# Minibinder variants against a Paenibacillus phosphoglycerate mutase family protein

The target is a phosphoglycerate mutase family protein from Paenibacillus.

Target sequence: MKIGLVRHFKVAYEPNHRWMTSEQFNQWVERYDLSDICVSAFLDGDVKWDVCLCSDLYRAAKTAEIIYKGPVIKTAQLREIGMSWTSQSKLRLHYYVWQMMARLAWYFSHPSQEESRRETVLRARQFIDRIEETYHQSNVLIVSHGAFMKCLTQELLRRGYKGKRPYKPENGKLYAYVKTN

Starting binder: GEESEEEAEDERVHNEMMAVLNDPEKKKKLWRGLMKFARRRDDGGKNPADRLDPEEERLLQGYMKFHRRFLQP

The predicted pose of the binder on its target:
């Protein structure tokens, strides 16, 4: 069984105003989720992919439809780690600062974030369990997101899959994993 | 397989940040440093009370590296 991971193509969205309240940042996340992608070349090597699963977020689903010639299975299990804030703040911060704060809060499982770090790790594990049970004789292409893909990679390597561990996954690049036994 | 130098560096960056996050005092300093950094950007750096001390700066720079490597959307 081979598993291929691809980070969606780069999103074609630049905010007009980079300094935001938490509500404006949450609105930015929604607009980012709805935005189109910058299509680039895709090199899949010599592997024939038997099935493609992708995050149901538009940027990932559209990437999957472009790179895979066949039906694509969309799933919320492959979504990016959320960055939206459950509480309001009127402090204006650069939107990158909101991202850094959200990820730090996620790491602490802080209730300002909808998904905790433990829940994210479990989601990655449950997804790999599903793939191994359902597609054990297949080559599976997966289109997901930068941060969640690191969780998937970590779980695959822990299960004995062999492959490169990207520190900063490039948009539209294929990372292949093979379990030899 | 043999670990690459990149994987070894990622492990070091990850483990160093985990040590910070597991230390209640450093964790508080990291958060304070991030909040000071945020406020300085909002007001253009005019408030001296938002000046990071050397440890806050070091912790924040470590977190920015960690975030860039592991937590980008």

All structures and binding effects here are computed predictions that only experiments could confirm.

## H14Y and W31F

Binder H14, in helix 1, has no steady partner, while W31, in helix 2, rests on target M101 and L104. With H14Y and W31F together, predicted binding is weaker than for the starting design, which remains the incumbent. Y14 reaches target Y167, but F31 makes no lasting contact and binder L30 loses target L104. The smaller ring probably loosens helix 2 from this hydrophobic surface, though this candidate cannot separate the changes.

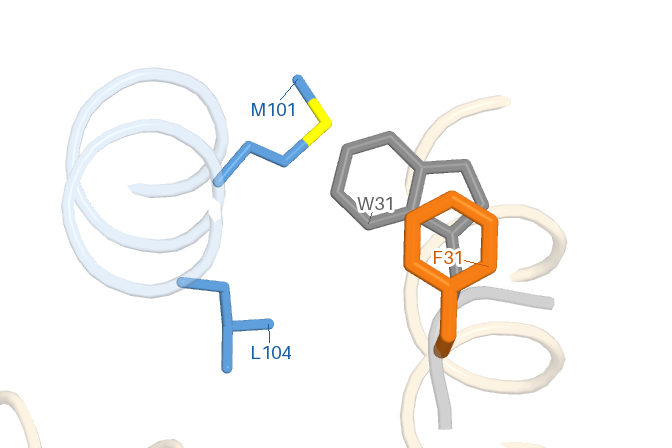
W31F beside target M101 and L104, with the old side chain in gray, the new one in orange and target residues in blue. Only one of the repeated predictions is pictured each time, with dashes for its possible hydrogen bonds; some don't hold up in repeat predictions, and the text doesn't count them.

## F66L and H67L

This candidate puts leucine at two positions in binder helix 3. F66 has no consistent contact, whereas H67 hydrogen-bonds to target Y96 and lies against Y96, Q99, M100 and R103. The pair is predicted to be strongly deleterious. The binder can no longer be placed reliably. Leucine cannot form the histidine's side-chain hydrogen bond, but losing either ring could contribute.

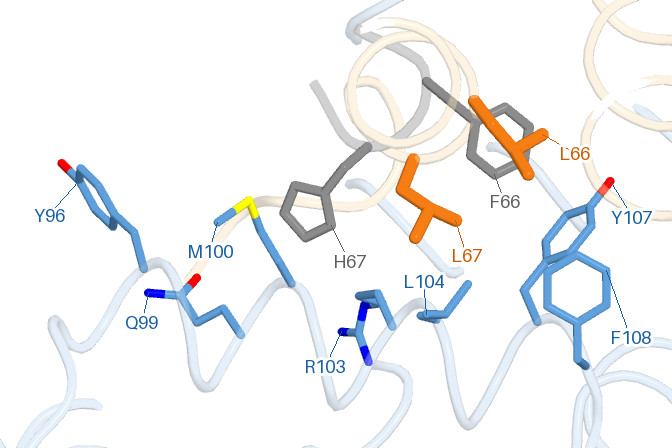
H67L and F66L with target Y96, Q99, M100, R103, L104, Y107 and F108.

## E6D

E6D shortens an acidic side chain in binder helix 1 that has no stable contact with the target. The candidate comes out behind in the prediction. D6 has no partner either, so contacts do not explain the result. Aspartate's lower helix propensity is one possible cause.

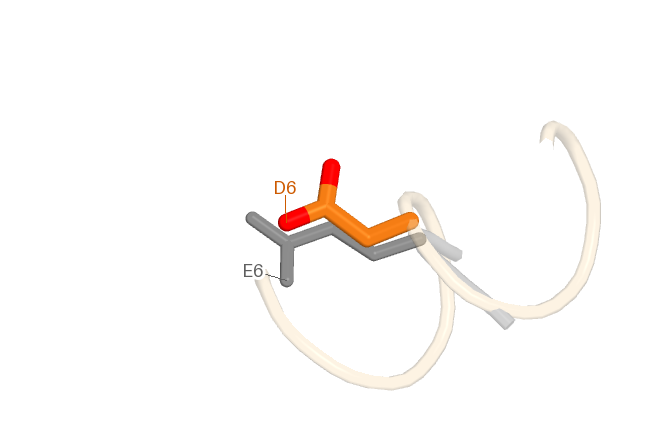
E6D, with the old binder overlaid on the new pose and no target residue near enough to draw.

## H67Y

Tyrosine replaces binder H67, the hydrogen-bond partner of target Y96 and a neighbor of Q99, M100 and R103. The change is predicted to be neutral, and the incumbent stays. Y67 leaves Y96, keeps the other neighbors and hydrogen-bonds to Q99, while binder D10 loses target Y167. A different polar ring apparently serves about as well here.

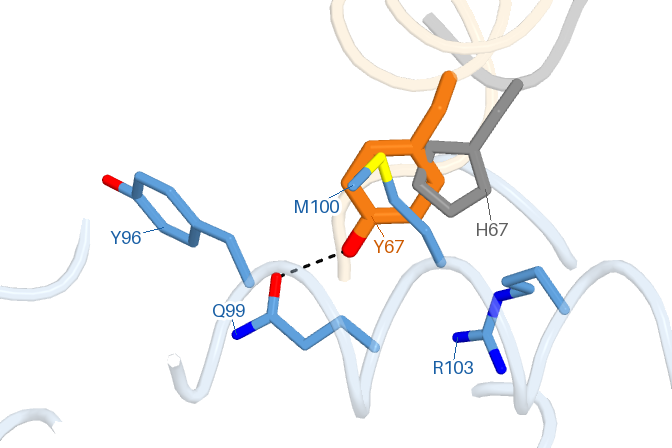
H67Y among target Y96, Q99, M100 and R103.

## D10F

Binder D10 lies against target Y167, and D10F swaps its carboxylate for an aromatic ring. Predicted binding is weaker. The placement of the candidate is too uncertain to assign new contacts. A bulky nonpolar group may be a poor match for a target loop that also carries the positively charged R165 and K168.

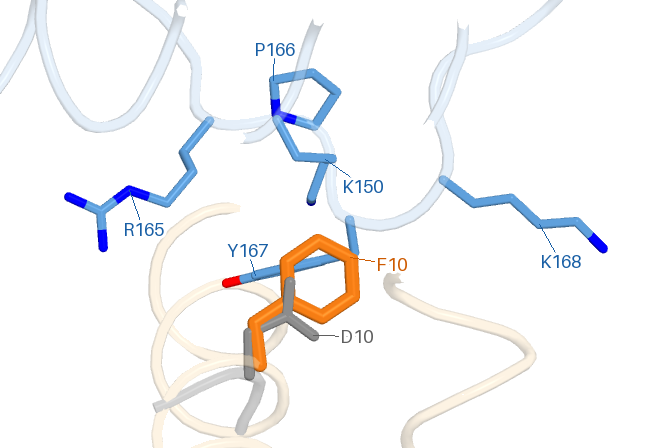
D10F overlaid on the incumbent's pose, with target K150, R165, P166, Y167 and K168.

## E7D and L30F

E7D shortens a binder residue that grazes target K164 and Y167, and L30F enlarges one that sits on target L104. Together they come out far behind in the prediction, with no dependable binding pose. Aspartate may destabilize helix 1, or phenylalanine may crowd L104, but neither effect is isolated.

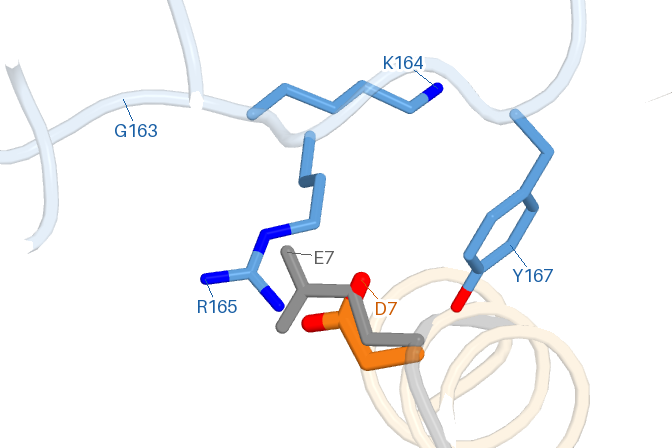
E7D superposed on the incumbent's pose, near target G163, K164, R165 and Y167.

## H14S and R69A

This candidate trims binder H14, which has no regular partner, to serine, and R69, which brushes target Y167 and K168, to alanine. Predicted binding is much weaker, and the modelled arrangement is unreliable. Such faint original contacts do not account for so large a drop. Serine may weaken helix 1, or the old side chains may support the binder's own fold.

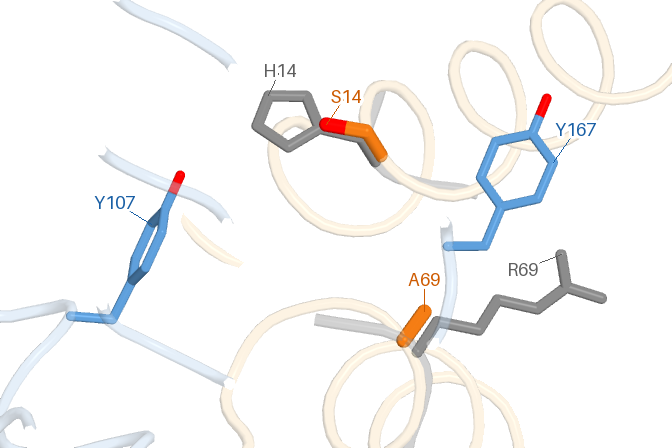
H14S and R69A overlaid on the incumbent's pose, with target Y107 and Y167.

## M64L

M64L puts a branched side chain where binder helix 3 meets target M100. The change is predicted to be harmful. L64 still touches M100, but binder H67 loses both its hydrogen bond and its packing with target Y96. Flexible methionine may let this stretch of helix settle in a way that leucine does not.

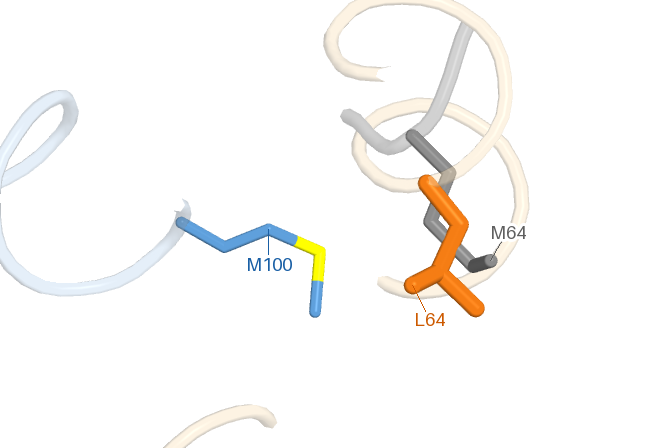
M64L next to target M100.

## W31F

Here W31F is made alone, replacing the binder tryptophan that covers target M101 and L104. It comes out behind the incumbent in the prediction. F31 touches target L104 and F108 but leaves M101, and binder L30 again loses L104. Both candidates with F31 share these losses, suggesting that the larger indole helps seat helix 2.

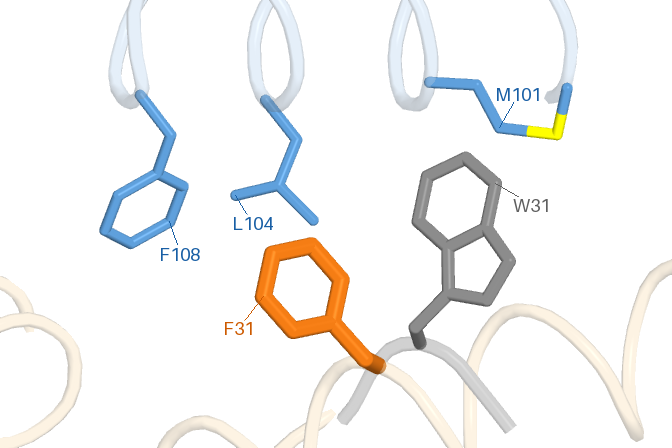
W31F with target M101, L104 and F108.

## F70I and L71I

Isoleucine replaces binder F70, which skims target K150 and Y167, and L71, which touches target R103 and hydrogen-bonds to it through the backbone. The pair is predicted to be deleterious. Both isoleucines and binder F66 now meet target Y107, and I71 stays against R103 without the hydrogen bond. Binder H67 loses R103, and P73 loses target R7 and M83. Adjacent beta-branched residues may distort the end of helix 3.

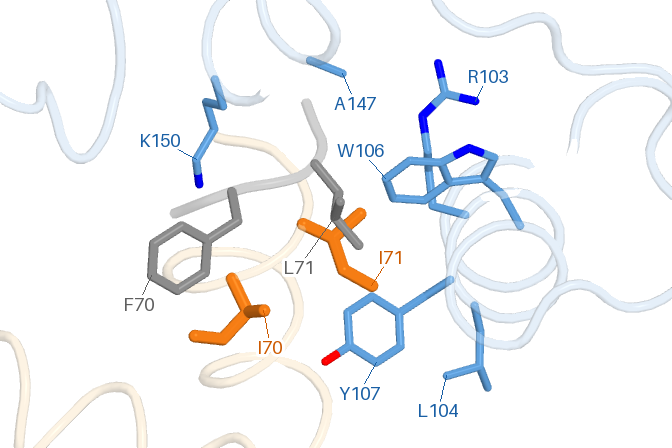
L71I and F70I with target R103, L104, W106, Y107, A147 and K150.

## D42H

Binder D42, in helix 2, makes only glancing contact with target R92. With histidine in its place, predicted binding is much stronger, and this candidate becomes the incumbent. H42 lies against target L91 and hydrogen-bonds to the backbone of R92. Imidazole offers both a flat packing surface and polar nitrogens, which probably anchors the helix to this loop.

Other contacts shift too. Binder W31 gains target H110, and the backbone of binder F70 bonds to target K150. Binder H67 releases target R103, and P73 leaves target R7 and M83.

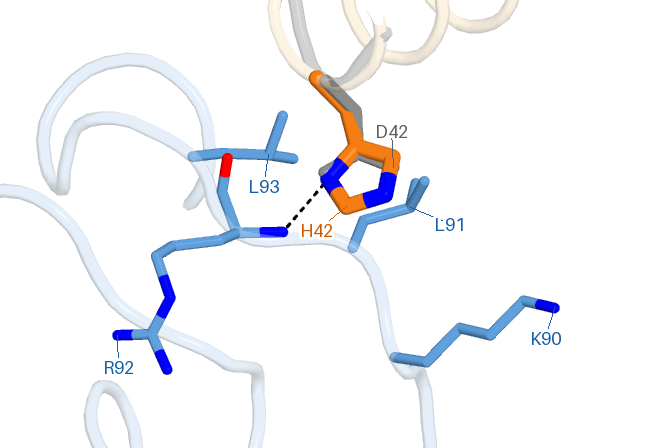
D42H beside target K90, L91, R92 and L93, with the old binder overlaid on the new pose.

## A38I

A38I enlarges a small binder residue that faces target L93, a helical turn from H42. The candidate comes out behind the new incumbent in the prediction. I38 reaches target V97 and M101 as well as L93, and binder E6 gains a salt bridge to target K168. However, H42 loses its bond to the R92 backbone, and binder W31 and L34 lose target H110 and L104, respectively. The added bulk seems to prop helix 2 away from its other partners.

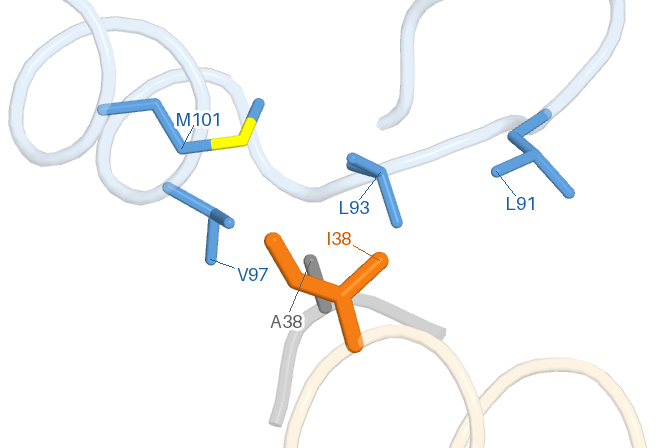
A38I with target L91, L93, V97 and M101.

## H42Y

Tyrosine replaces binder H42, which touches target L91 and bonds to the R92 backbone. This is predicted to be very harmful. Y42 keeps L91 but lacks the hydrogen bond. Binder M18 loses target Y107 and F70 loses its bond to target K150, while binder H67 and P73 return to target R103 and R7. A ring alone appears insufficient: histidine probably has the right reach to bond to the loop.

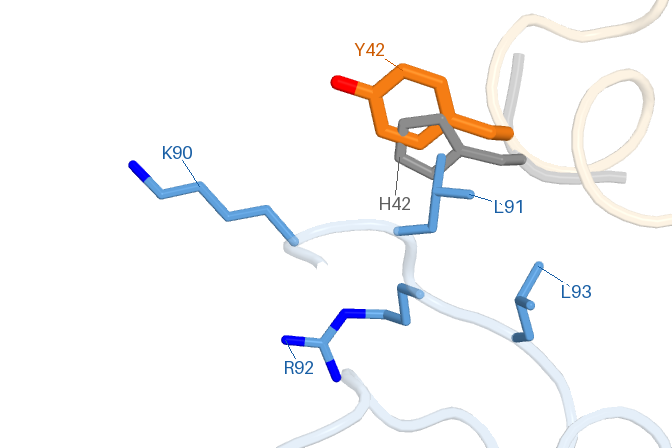
H42Y beside target K90, L91, R92 and L93.

## F70L

In the incumbent, binder F70 rests against target Y167 and K168, and its backbone hydrogen-bonds to target K150. F70L is predicted to be beneficial and is carried forward with D42H. L70 keeps the K150 bond and the Y167 contact but leaves K168. No new contact explains the gain, though leucine may suit the helix or the available space better.

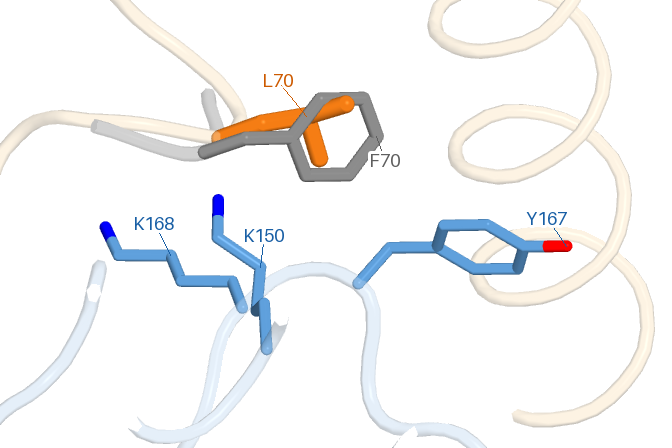
F70L with target K150, Y167 and K168.

## F37Y and R41Q

Both changes fall in binder helix 2, where F37 lightly touches target V97 and M100, and R41 just reaches target W19 and L93. The candidate comes out ahead in the prediction, and both changes join the incumbent. Y37 only grazes V97, while Q41 settles against W19 and L93 and hydrogen-bonds to the backbone of target H94. The shorter, neutral amide plausibly adds an anchor on the loop, but its contribution cannot be separated from that of Y37.

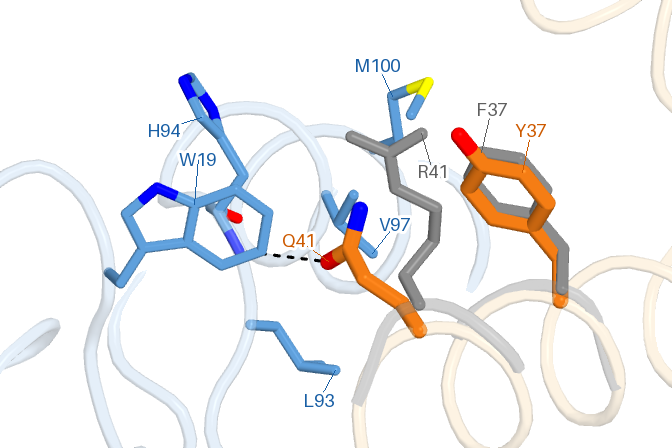
R41Q and F37Y with target W19, L93, H94, V97 and M100.

## N22W and F66D

N22W enlarges a binder residue at the edge of target R117, and F66D puts an acid in place of a ring that now lies on target Y107. Predicted binding is weaker. Neither new residue holds a target contact. Binder L70 loses target K150 and Y167, and L71 loses target R103, although binder D10 and R69 gain target K168 and Y37 closes on target V97. A charge beside Y107 may unseat helix 3, but W22 could share the blame.

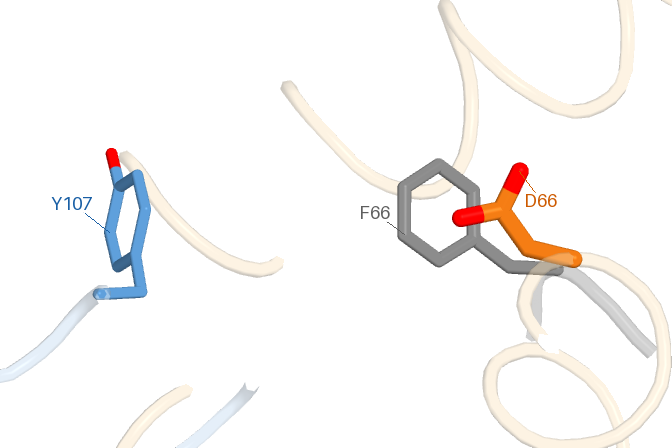
F66D next to target Y107.

## L21W

L21W places a large indole where binder helix 1 meets target Y107. The change is predicted to be deleterious, so the incumbent stands. W21 keeps Y107, but binder M18 loses it. Tryptophan probably displaces its neighbor without adding a partner of its own.

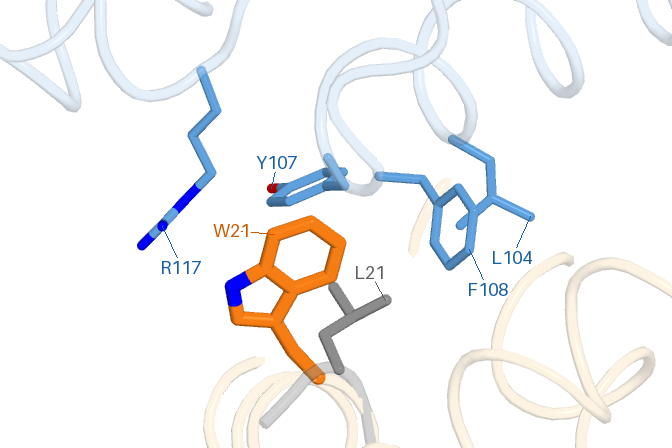
L21W with target L104, Y107, F108 and R117.

## F37Y, R41Q, D42H and F70L together

The highest-ranked design carries these four changes. It comes out far ahead of the starting binder in the prediction, and its interface is modelled with confidence.

Final binder: GEESEEEAEDERVHNEMMAVLNDPEKKKKLWRGLMKYARRQHDGGKNPADRLDPEEERLLQGYMKFHRRLLQP

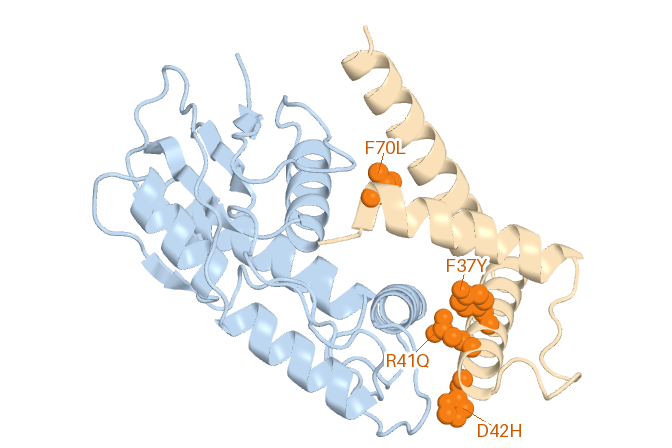
The whole final complex, with the target pale blue, the binder pale orange and the side chains changed by F37Y, R41Q, D42H and F70L as orange spheres.

The predictions favor a hydrophobic binder face over the target helix that bears M100, M101, L104, Y107 and F108. Binder M18, L21 and F66 meet Y107, while L30, W31, L34 and M35 cover the M101 and L104 patch, with tryptophan preferred to phenylalanine at 31. Binder Y63 hydrogen-bonds to the backbone of this helix, M64 rests on target M100, and position 67 accepts histidine or tyrosine.

At the target loop from L91 to H94, the predictions favor side chains that both pack and hydrogen-bond to the backbone: histidine at binder position 42 above all, and glutamine at 41, tested only alongside Y37. Near target K150 and Y167, leucine is preferred to phenylalanine at binder position 70.

The predictions argue against extra bulk at binder positions 10, 21 and 38, tyrosine or aspartate at 42, leucine at 64 and aspartate at 6. Paired changes also suggest caution about a charge at 66, leucines at 66 and 67, and isoleucines at 70 and 71. A larger side chain is best avoided where it costs neighboring residues their hold on the target.